Fitting a minibinder to a C-type lectin domain

A protein surface that mixes small nonpolar patches with histidines and charged side chains poses a double problem: a binder has to cover exposed carbon while giving the nearby polar groups either a partner or access to water. The surface here belongs to a C-type lectin domain-containing protein from Percomorphaceae, and the binder is a helical miniprotein of 67 residues. All structures and effects on binding are computed estimates, and none has been checked by experiment.

Target sequence: MMALTTEDHVVKRSTQCDKGWSLHGERCFRYFPAPTSWAAAEKSCLGFHGNLASVNNADEEHWIQRLARKKRTWIGGTDAHQEGHWVWSDGTPFKYVNWCRKEPNNARGNQHCLQINYTAKNCWDDNNCKVRKGYVCAKKR

Starting binder: QDEEDKKVEKAADRLLSKLKINLKSFGNFNTLFVFLRRHFLLTTDDDDDDDEFEFFFKIMKYLRKKQ

This is the structural model for those sequences.
Amino acid sequence: MMALTTEDHVVKRSTQCDKGWSLHGERCFRYFPAPTSWAAAEKSCLGFHGNLASVNNADEEHWIQRLARKKRTWIGGTDAHQEGHWVWSDGTPFKYVNWCRKEPNNARGNQHCLQINYTAKNCWDDNNCKVRKGYVCAKKR
Amino acid sequence: QDEEDKKVEKAADRLLSKLKINLKSFGNFNTLFVFLRRHFLLTTDDDDDDDEFEFFFKIMKYLRKKQ
Repeated sequence: MMALTTEDHVVKRSTQCDKGWSLHGERCFRYFPAPTSWAAAEKSCLGFHGNLASVNNADEEHWIQRLARKKRTWIGGTDAHQEGHWVWSDGTPFKYVNWCRKEPNNARGNQHCLQINYTAKNCWDDNNCKVRKGYVCAKKR
Repeated sequence: QDEEDKKVEKAADRLLSKLKINLKSFGNFNTLFVFLRRHFLLTTDDDDDDDEFEFFFKIMKYLRKKQ
């Protein structure tokens, strides 16, 4: 039966992530603690054939929060192109949110990038994209 | 400001022309963002990533209005 042969060839898909990356669902994630601007962080993730991580549901959020060791951390959200219109740099629809209370507030008119773990509740904040902090990359496995 | 806007406009139009993109028919803005982001990064050799991406965001702001 050709289906058995096809299943053998399909098994080539990696069930693990590259060394230093952690599997969650269908994606591999990596936390980089080095303080980095949002733009430089996104470029770094692109170098690994990924993007700054998107967050698509509460389970993924909780897992990414812990991966980043509950520290304030860049992920892939930005509204720099149009205030109030957030996108994920990886193109995922921006539907799930975990904004801290009163966020995003665009304080001083220059906060267009998304950080996680902003308060003890690990919620989101908009921040100036040039601030340097650790970041989380994500890529397909 | 007016000169900066014209620089952004020219760069945006050149990018669309080089990549043969029809803005009206491209569809989803997030897909356009990702597509242009990749090509913009691959075609720029600027060492200042922050300025590079700030200019890219200005381009995307212009294109969002045109679409």

Each trial modifies the parent, meaning the best design so far. The first parent is the starting binder, which cannot be placed reliably on the target.

Trial 1 makes the replacement D49S in the loop between binder helices 2 and 3. Predicted binding is essentially unchanged. Removing this negative charge leaves the placement as uncertain as before.

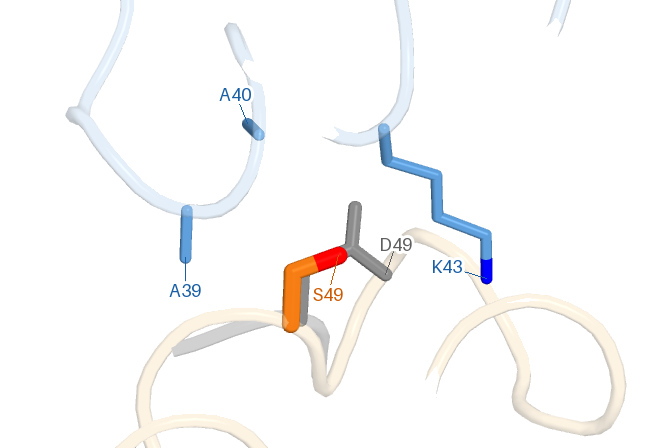
D49S near target Ala39, Ala40 and Lys43, with the old side chain gray, the new one orange and target residues blue. Throughout, dashed lines are the polar contacts of just the one model drawn; the description keeps to bonds found in a majority of the models.

Trial 2 combines N30F/D49E/E52F, putting aromatic rings on helices 2 and 3 and lengthening the loop acid. Predicted binding is weaker. Neither design docks convincingly, so contacts cannot tell us why.

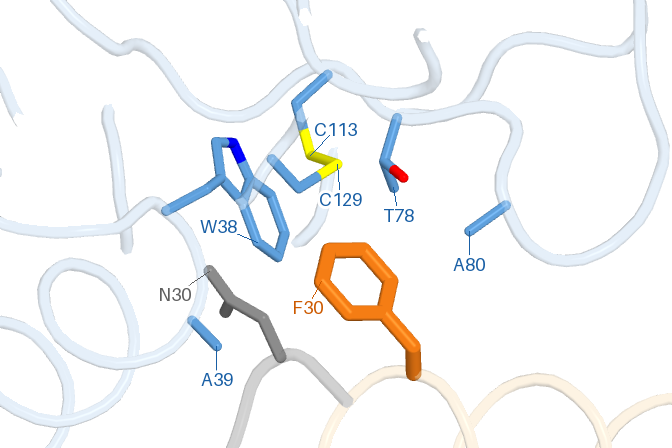
N30F near target Trp38, Thr78 and Ala80, with the old binder laid onto the new pose.

In trial 3, L41W enlarges a nonpolar side chain on helix 2. The prediction hardly moves, and the binder still has no defined position.

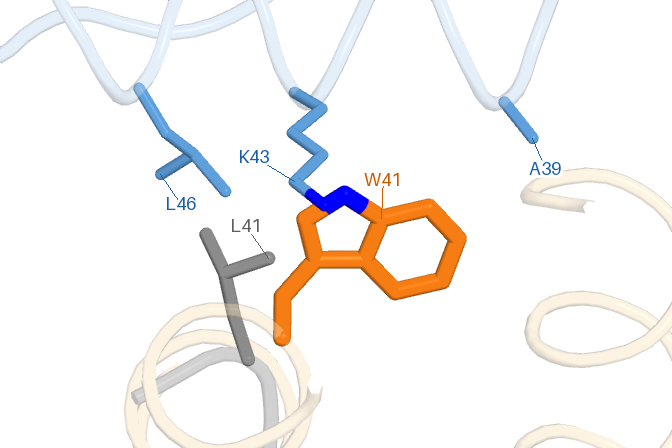
L41W beside target Ala39, Lys43 and Leu46.

Trial 4, N30D, turns an amide on helix 2 into a carboxylate of similar shape. The replacement is predicted to be neutral. Docking remains unresolved, and the starting design stays the parent.

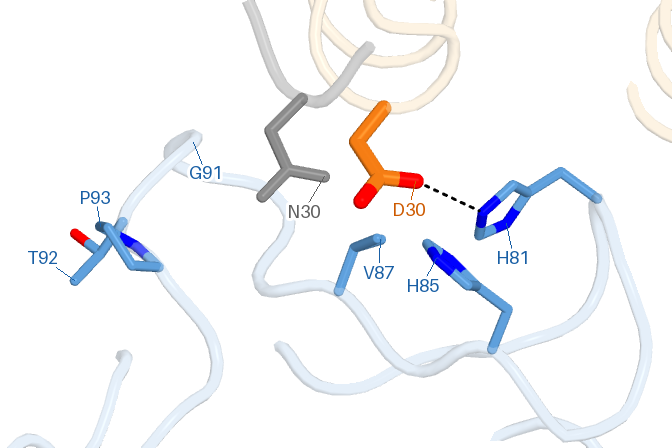
N30D near target His81, His85 and Val87.

Trial 5, F57R, exchanges an aromatic ring on helix 3 for a long, positively charged side chain. Predicted binding is much stronger, and this becomes the parent. The binder now has a defined position, with its Arg57 lying against target Ala80 and hydrogen bonding to that residue's backbone and to target His112. Phenylalanine cannot make these directional bonds, which probably help fix the orientation.

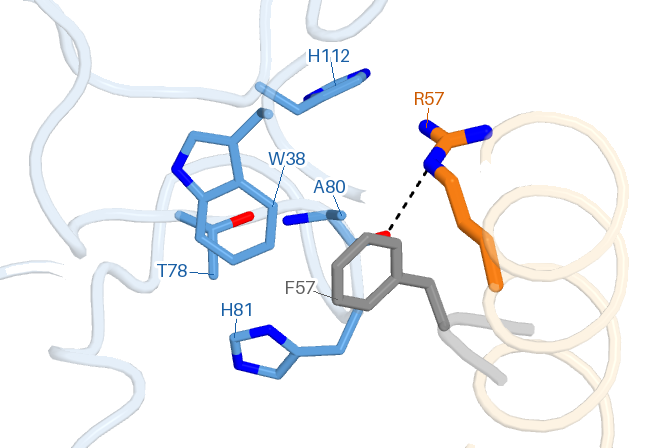
F57R with target Ala80, His81 and His112.

Trial 6 makes K18R on helix 1, where the lysine has no persistent contact with the target. Predicted binding stays level. The arginine finds no lasting partner either and is not kept.

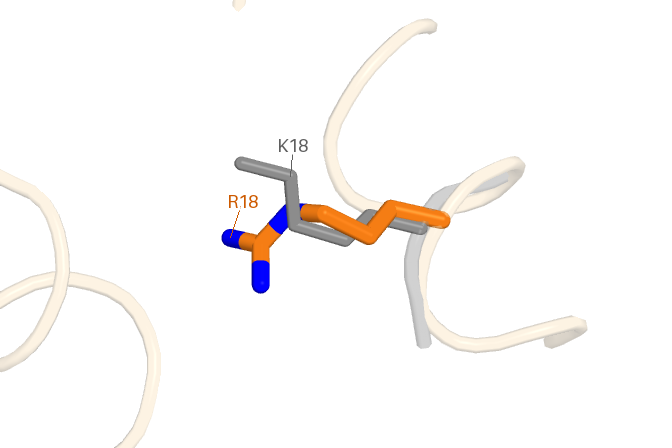
K18R, with no target residue close enough to draw.

Trial 7 is D49A/D50L/R57K. Binder Asp49 touches target Ala40 and forms a salt bridge with Lys43, binder Asp50 bonds to target Ser37 and rests against Lys130, and binder Arg57 holds target Ala80 and His112. The combination is predicted to be severely damaging, and the binder loses its defined placement. Lysine may be unable to reproduce arginine's spread of hydrogen bonds, but two interacting acids disappear too, so the blame cannot be assigned.

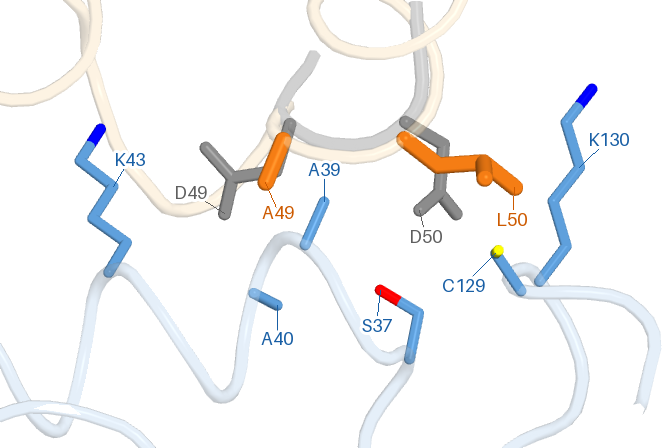
D49A/D50L near target Ser37, Lys43 and Lys130, with the variant laid onto the earlier pose.

Trial 8 returns to N30D, now with binder Asn30 hydrogen bonded to target His81 and touching Val87. Predicted binding is stronger, and the replacement is carried forward. Asp30 keeps both contacts and adds target His85. Elsewhere, binder Leu42 reaches target Leu46, while binder Phe29 leaves target Gln82. A carboxylate may be the better acceptor for the histidine, an advantage that presumably could not show in trial 4, before the binder had a settled position.

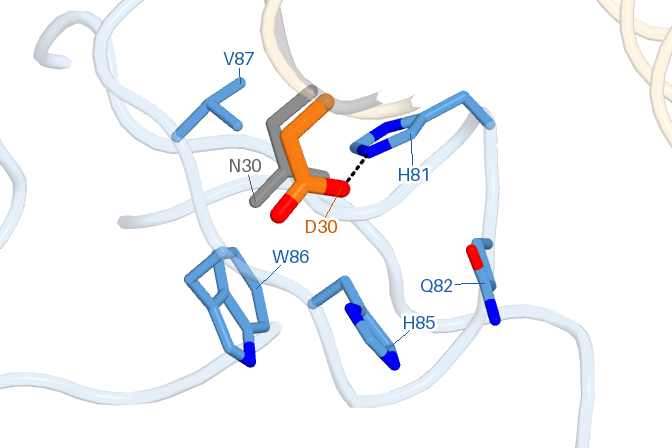
N30D with target His81, His85 and Val87.

Trial 9 combines V34A/L42R/D46L. Binder Val34 sits against target Val87, binder Leu42 meets target Leu46, and binder Asp46 grazes target Lys43. Together the replacements weaken predicted binding. Ala34 touches target Asp90 instead, while the new arginine and leucine find no consistent partners. Binder Asp30 and Phe33 both lose contacts with target His81, and binder Leu41 leaves target Leu46. Giving up two nonpolar contacts seems to let helix 2 shift.

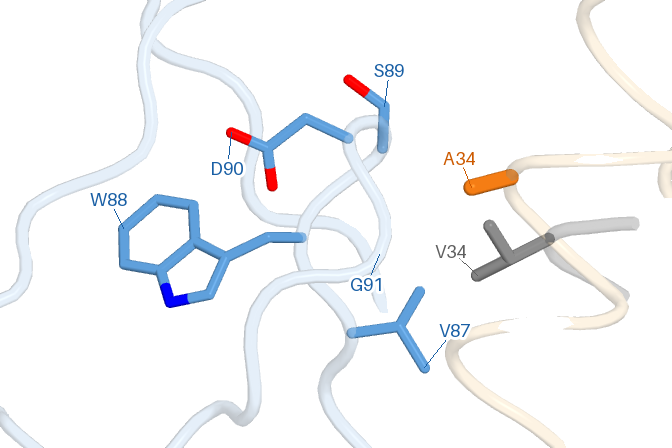
V34A near target Val87, Ser89 and Asp90.

Trial 10 makes F33Y/V34F/R57M. Binder Phe33 covers target Thr78, His81 and Val87, binder Val34 shares that valine, and binder Arg57 supplies its two hydrogen bonds. Predicted binding is far weaker, with no dependable docking arrangement. Methionine cannot replace those bonds, and the larger helix 2 side chains may crowd the surface, though the effects are not separable.

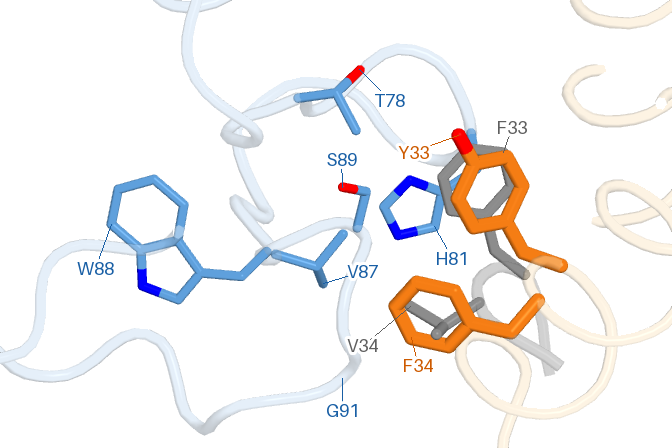
F33Y/V34F near target Thr78, His81 and Val87.

Trial 11, F29P, replaces a helix 2 ring that leans on target His81. This is predicted to be very damaging. Proline only brushes the histidine, suggesting that this parent depends on the ring's packing or on a local backbone shape that proline disturbs.

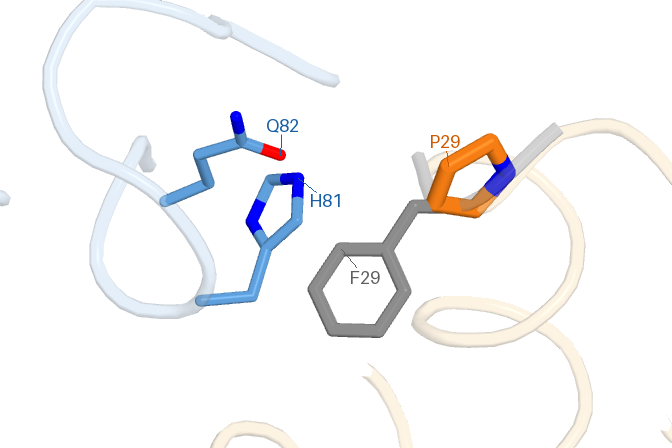
F29P beside target His81 and Gln82.

Trial 12 introduces V34I/R37L/D46L. Binder Val34 contacts target Val87, whereas binder Arg37 and Asp46 only skim target Ala39 and Lys43, respectively. The set is predicted to be highly advantageous and becomes the parent. Ile34 retains target Val87, Leu37 settles against target Trp38, and the binder's new Leu46 covers target Ala39, Ala40 and Lys43, which binder Asp49 gives up, salt bridge included. Binder Leu41 gains target Ala39 and a backbone hydrogen bond to Lys43, and binder Arg38 reaches target Leu46.

The likely gain is broader nonpolar burial, since an indole ring, alanine methyls and the stem of a lysine all suit aliphatic partners. No single replacement can take the credit, and D46L found no steady partner alongside the other replacements of trial 9.

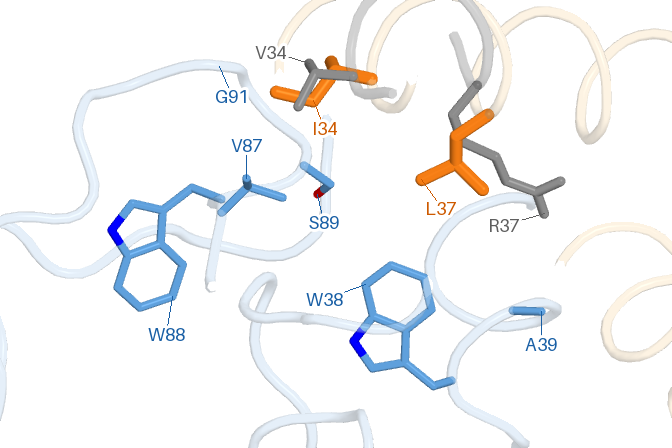
V34I/R37L with target Trp38, Ala39 and Val87.

Trial 13 repeats F29P in this parent, where Phe29 still rests on target His81. This time it is predicted to be tolerated, though it is not adopted. Proline makes no lasting contact, but binder Asp30 bonds to target His85 and binder Lys61 reaches target His81. Other contacts lapse, including the bond from binder Arg57 to the target's Ala80 backbone. Perhaps the broader interface now makes the ring dispensable.

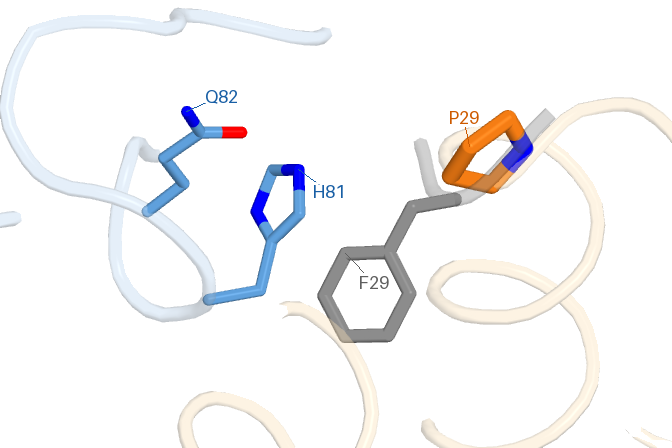
F29P in the later parent, beside target His81 and Gln82.

Trial 14, F33L, shrinks the side chain spanning target Thr78, His81 and Val87. Weaker binding is predicted. Leucine reaches only the histidine, binder Ile34 loses target Val87, binder Phe53 loses target Ala80, and binder Asp30 switches its bond from target His81 to His85. The ring's breadth appears necessary to fill this patch and keep its neighbors seated.

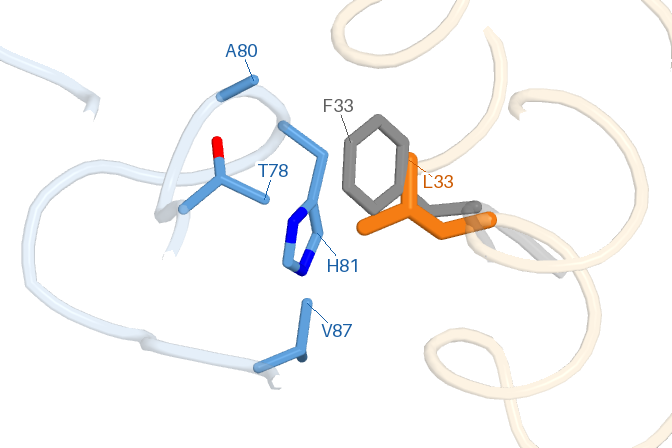
F33L with target Thr78, Ala80, His81 and Val87.

Trial 15 makes D49V, where the aspartate now bonds to target Lys130 through its backbone. Predicted binding is about the same, so the parent stands. Val49 lies against target Ala39 and Ala40, but binder Leu46 loses the first of these, and binder Asp48 loses its backbone bond to target Arg132. It looks like an even trade.

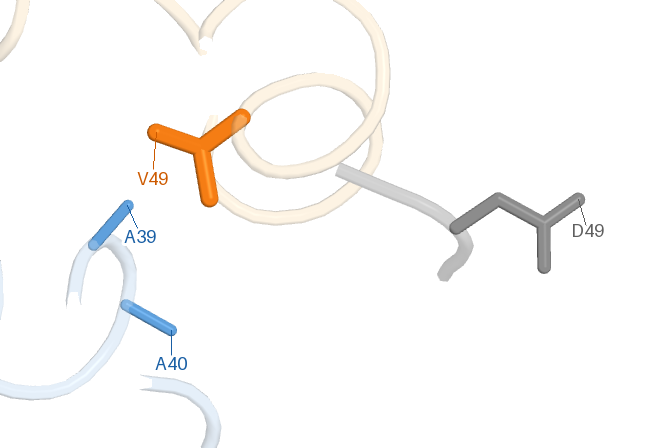
D49V near target Ala39 and Ala40, with the old binder laid onto the new pose.

Trial 16, L41Q, puts an amide where leucine touches target Ala39, Glu42, Lys43 and Leu46. Predicted binding falls sharply. Glutamine hydrogen bonds to the backbone of target Ala39 but keeps only the packing against target Leu46, and binder Leu42, Leu46 and Asp48 each lose a contact. One new bond apparently cannot repay the lost nonpolar fit along this target helix.

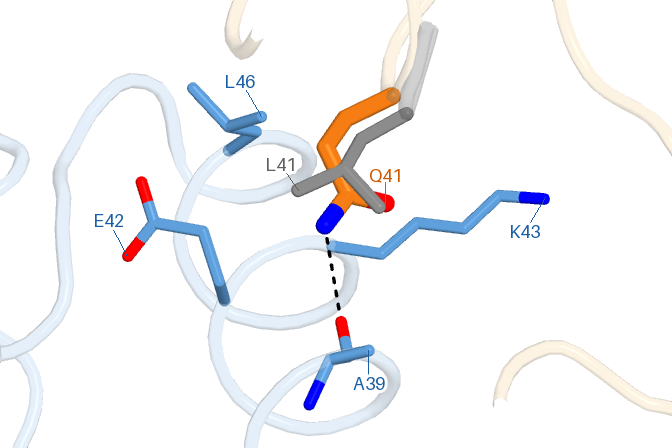
L41Q with target Ala39, Glu42, Lys43 and Leu46.

Trial 17, L46P, alters the binder loop residue that covers target Ala39, Ala40 and Lys43. The replacement is predicted to be damaging. Proline retains only the lysine, and binder Leu41 loses packing against target Ala39 and Lys43. Binder Asp49 and Asp50 gain salt bridges to target Lys43 and Arg132, respectively, but these seem not to offset proline's shorter reach and constrained backbone.

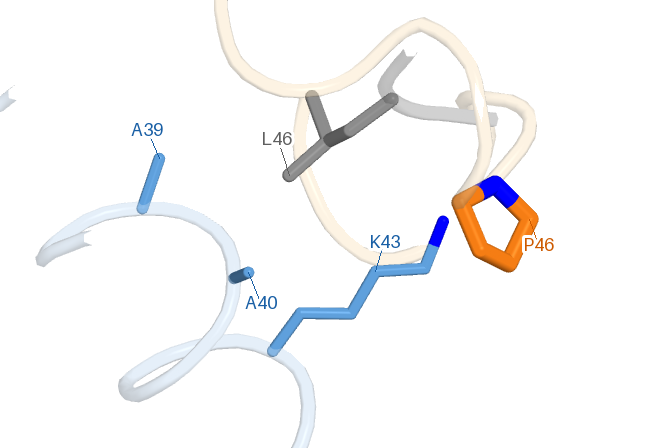
L46P beside target Ala39, Ala40 and Lys43.

Trial 18 joins K7R/L19A/D49V. Binder Lys7 and Leu19 on helix 1 have no regular target partners, and Asp49 has its backbone bond to target Lys130. Predicted binding is little changed, and the set is not retained. Helix 1 stays disengaged, while Val49 again picks up target Ala39 and Ala40, apparently at the expense of neighboring loop contacts.

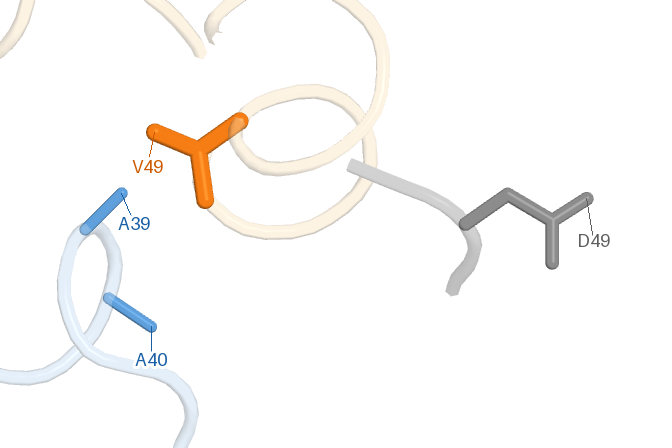
D49V beside target Ala39 and Ala40, with the old binder superimposed on the new pose.

Trial 19, D50H, replaces the acid that bonds to target Ser37 and touches Lys130. It is predicted to be tolerated, without displacing the parent. Histidine merely grazes that lysine, and binder Asp49 loses its backbone bond to it. These polar contacts probably contribute little overall, perhaps because water competes for them.

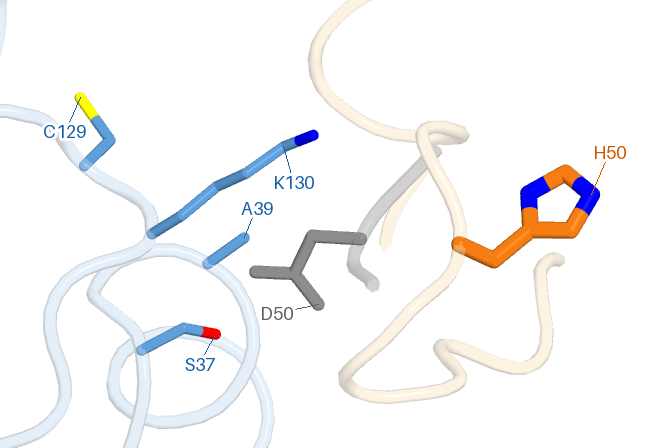
D50H near target Ser37, Cys129 and Lys130.

The best design is the one from trial 12, which carries N30D/V34I/R37L/D46L/F57R. Its interface is confidently modeled, and its predicted binding is far stronger than that of the start.

Final binder: QDEEDKKVEKAADRLLSKLKINLKSFGNFDTLFIFLLRHFLLTTDLDDDDDEFEFFRKIMKYLRKKQ

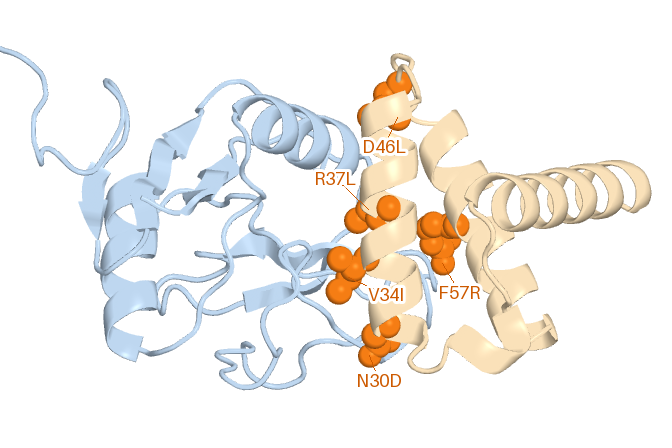
The final complex, with the target pale blue, the binder pale orange and side chains that differ from the start as orange spheres.

The predictions favor a nonpolar face on helix 2 that extends into the following loop. It calls for a broad ring at binder position 33 over target Thr78, His81 and Val87, and leucines at binder positions 41 and 46 against the target helix bearing Ala39 and Lys43. Aliphatic side chains at binder positions 34 and 37, facing target Val87 and Trp38, are favored as part of a group. Binder Phe53 adds packing on target Trp38, Ala39, Ala80 and Cys129, although it is never varied. Beside this face, the preferred polar partners are arginine at binder position 57 for the backbone of target Ala80, and aspartate at position 30 for target His81.

The models leave latitude at the helix 1 positions tried and, once the nonpolar face is established, at binder positions 29, 49 and 50. They argue against shrinking binder Phe33, making Leu41 polar, putting proline at position 46, or using combinations that remove Arg57. On this surface, an extra hydrogen bond or salt bridge is not expected to make up for lost central packing.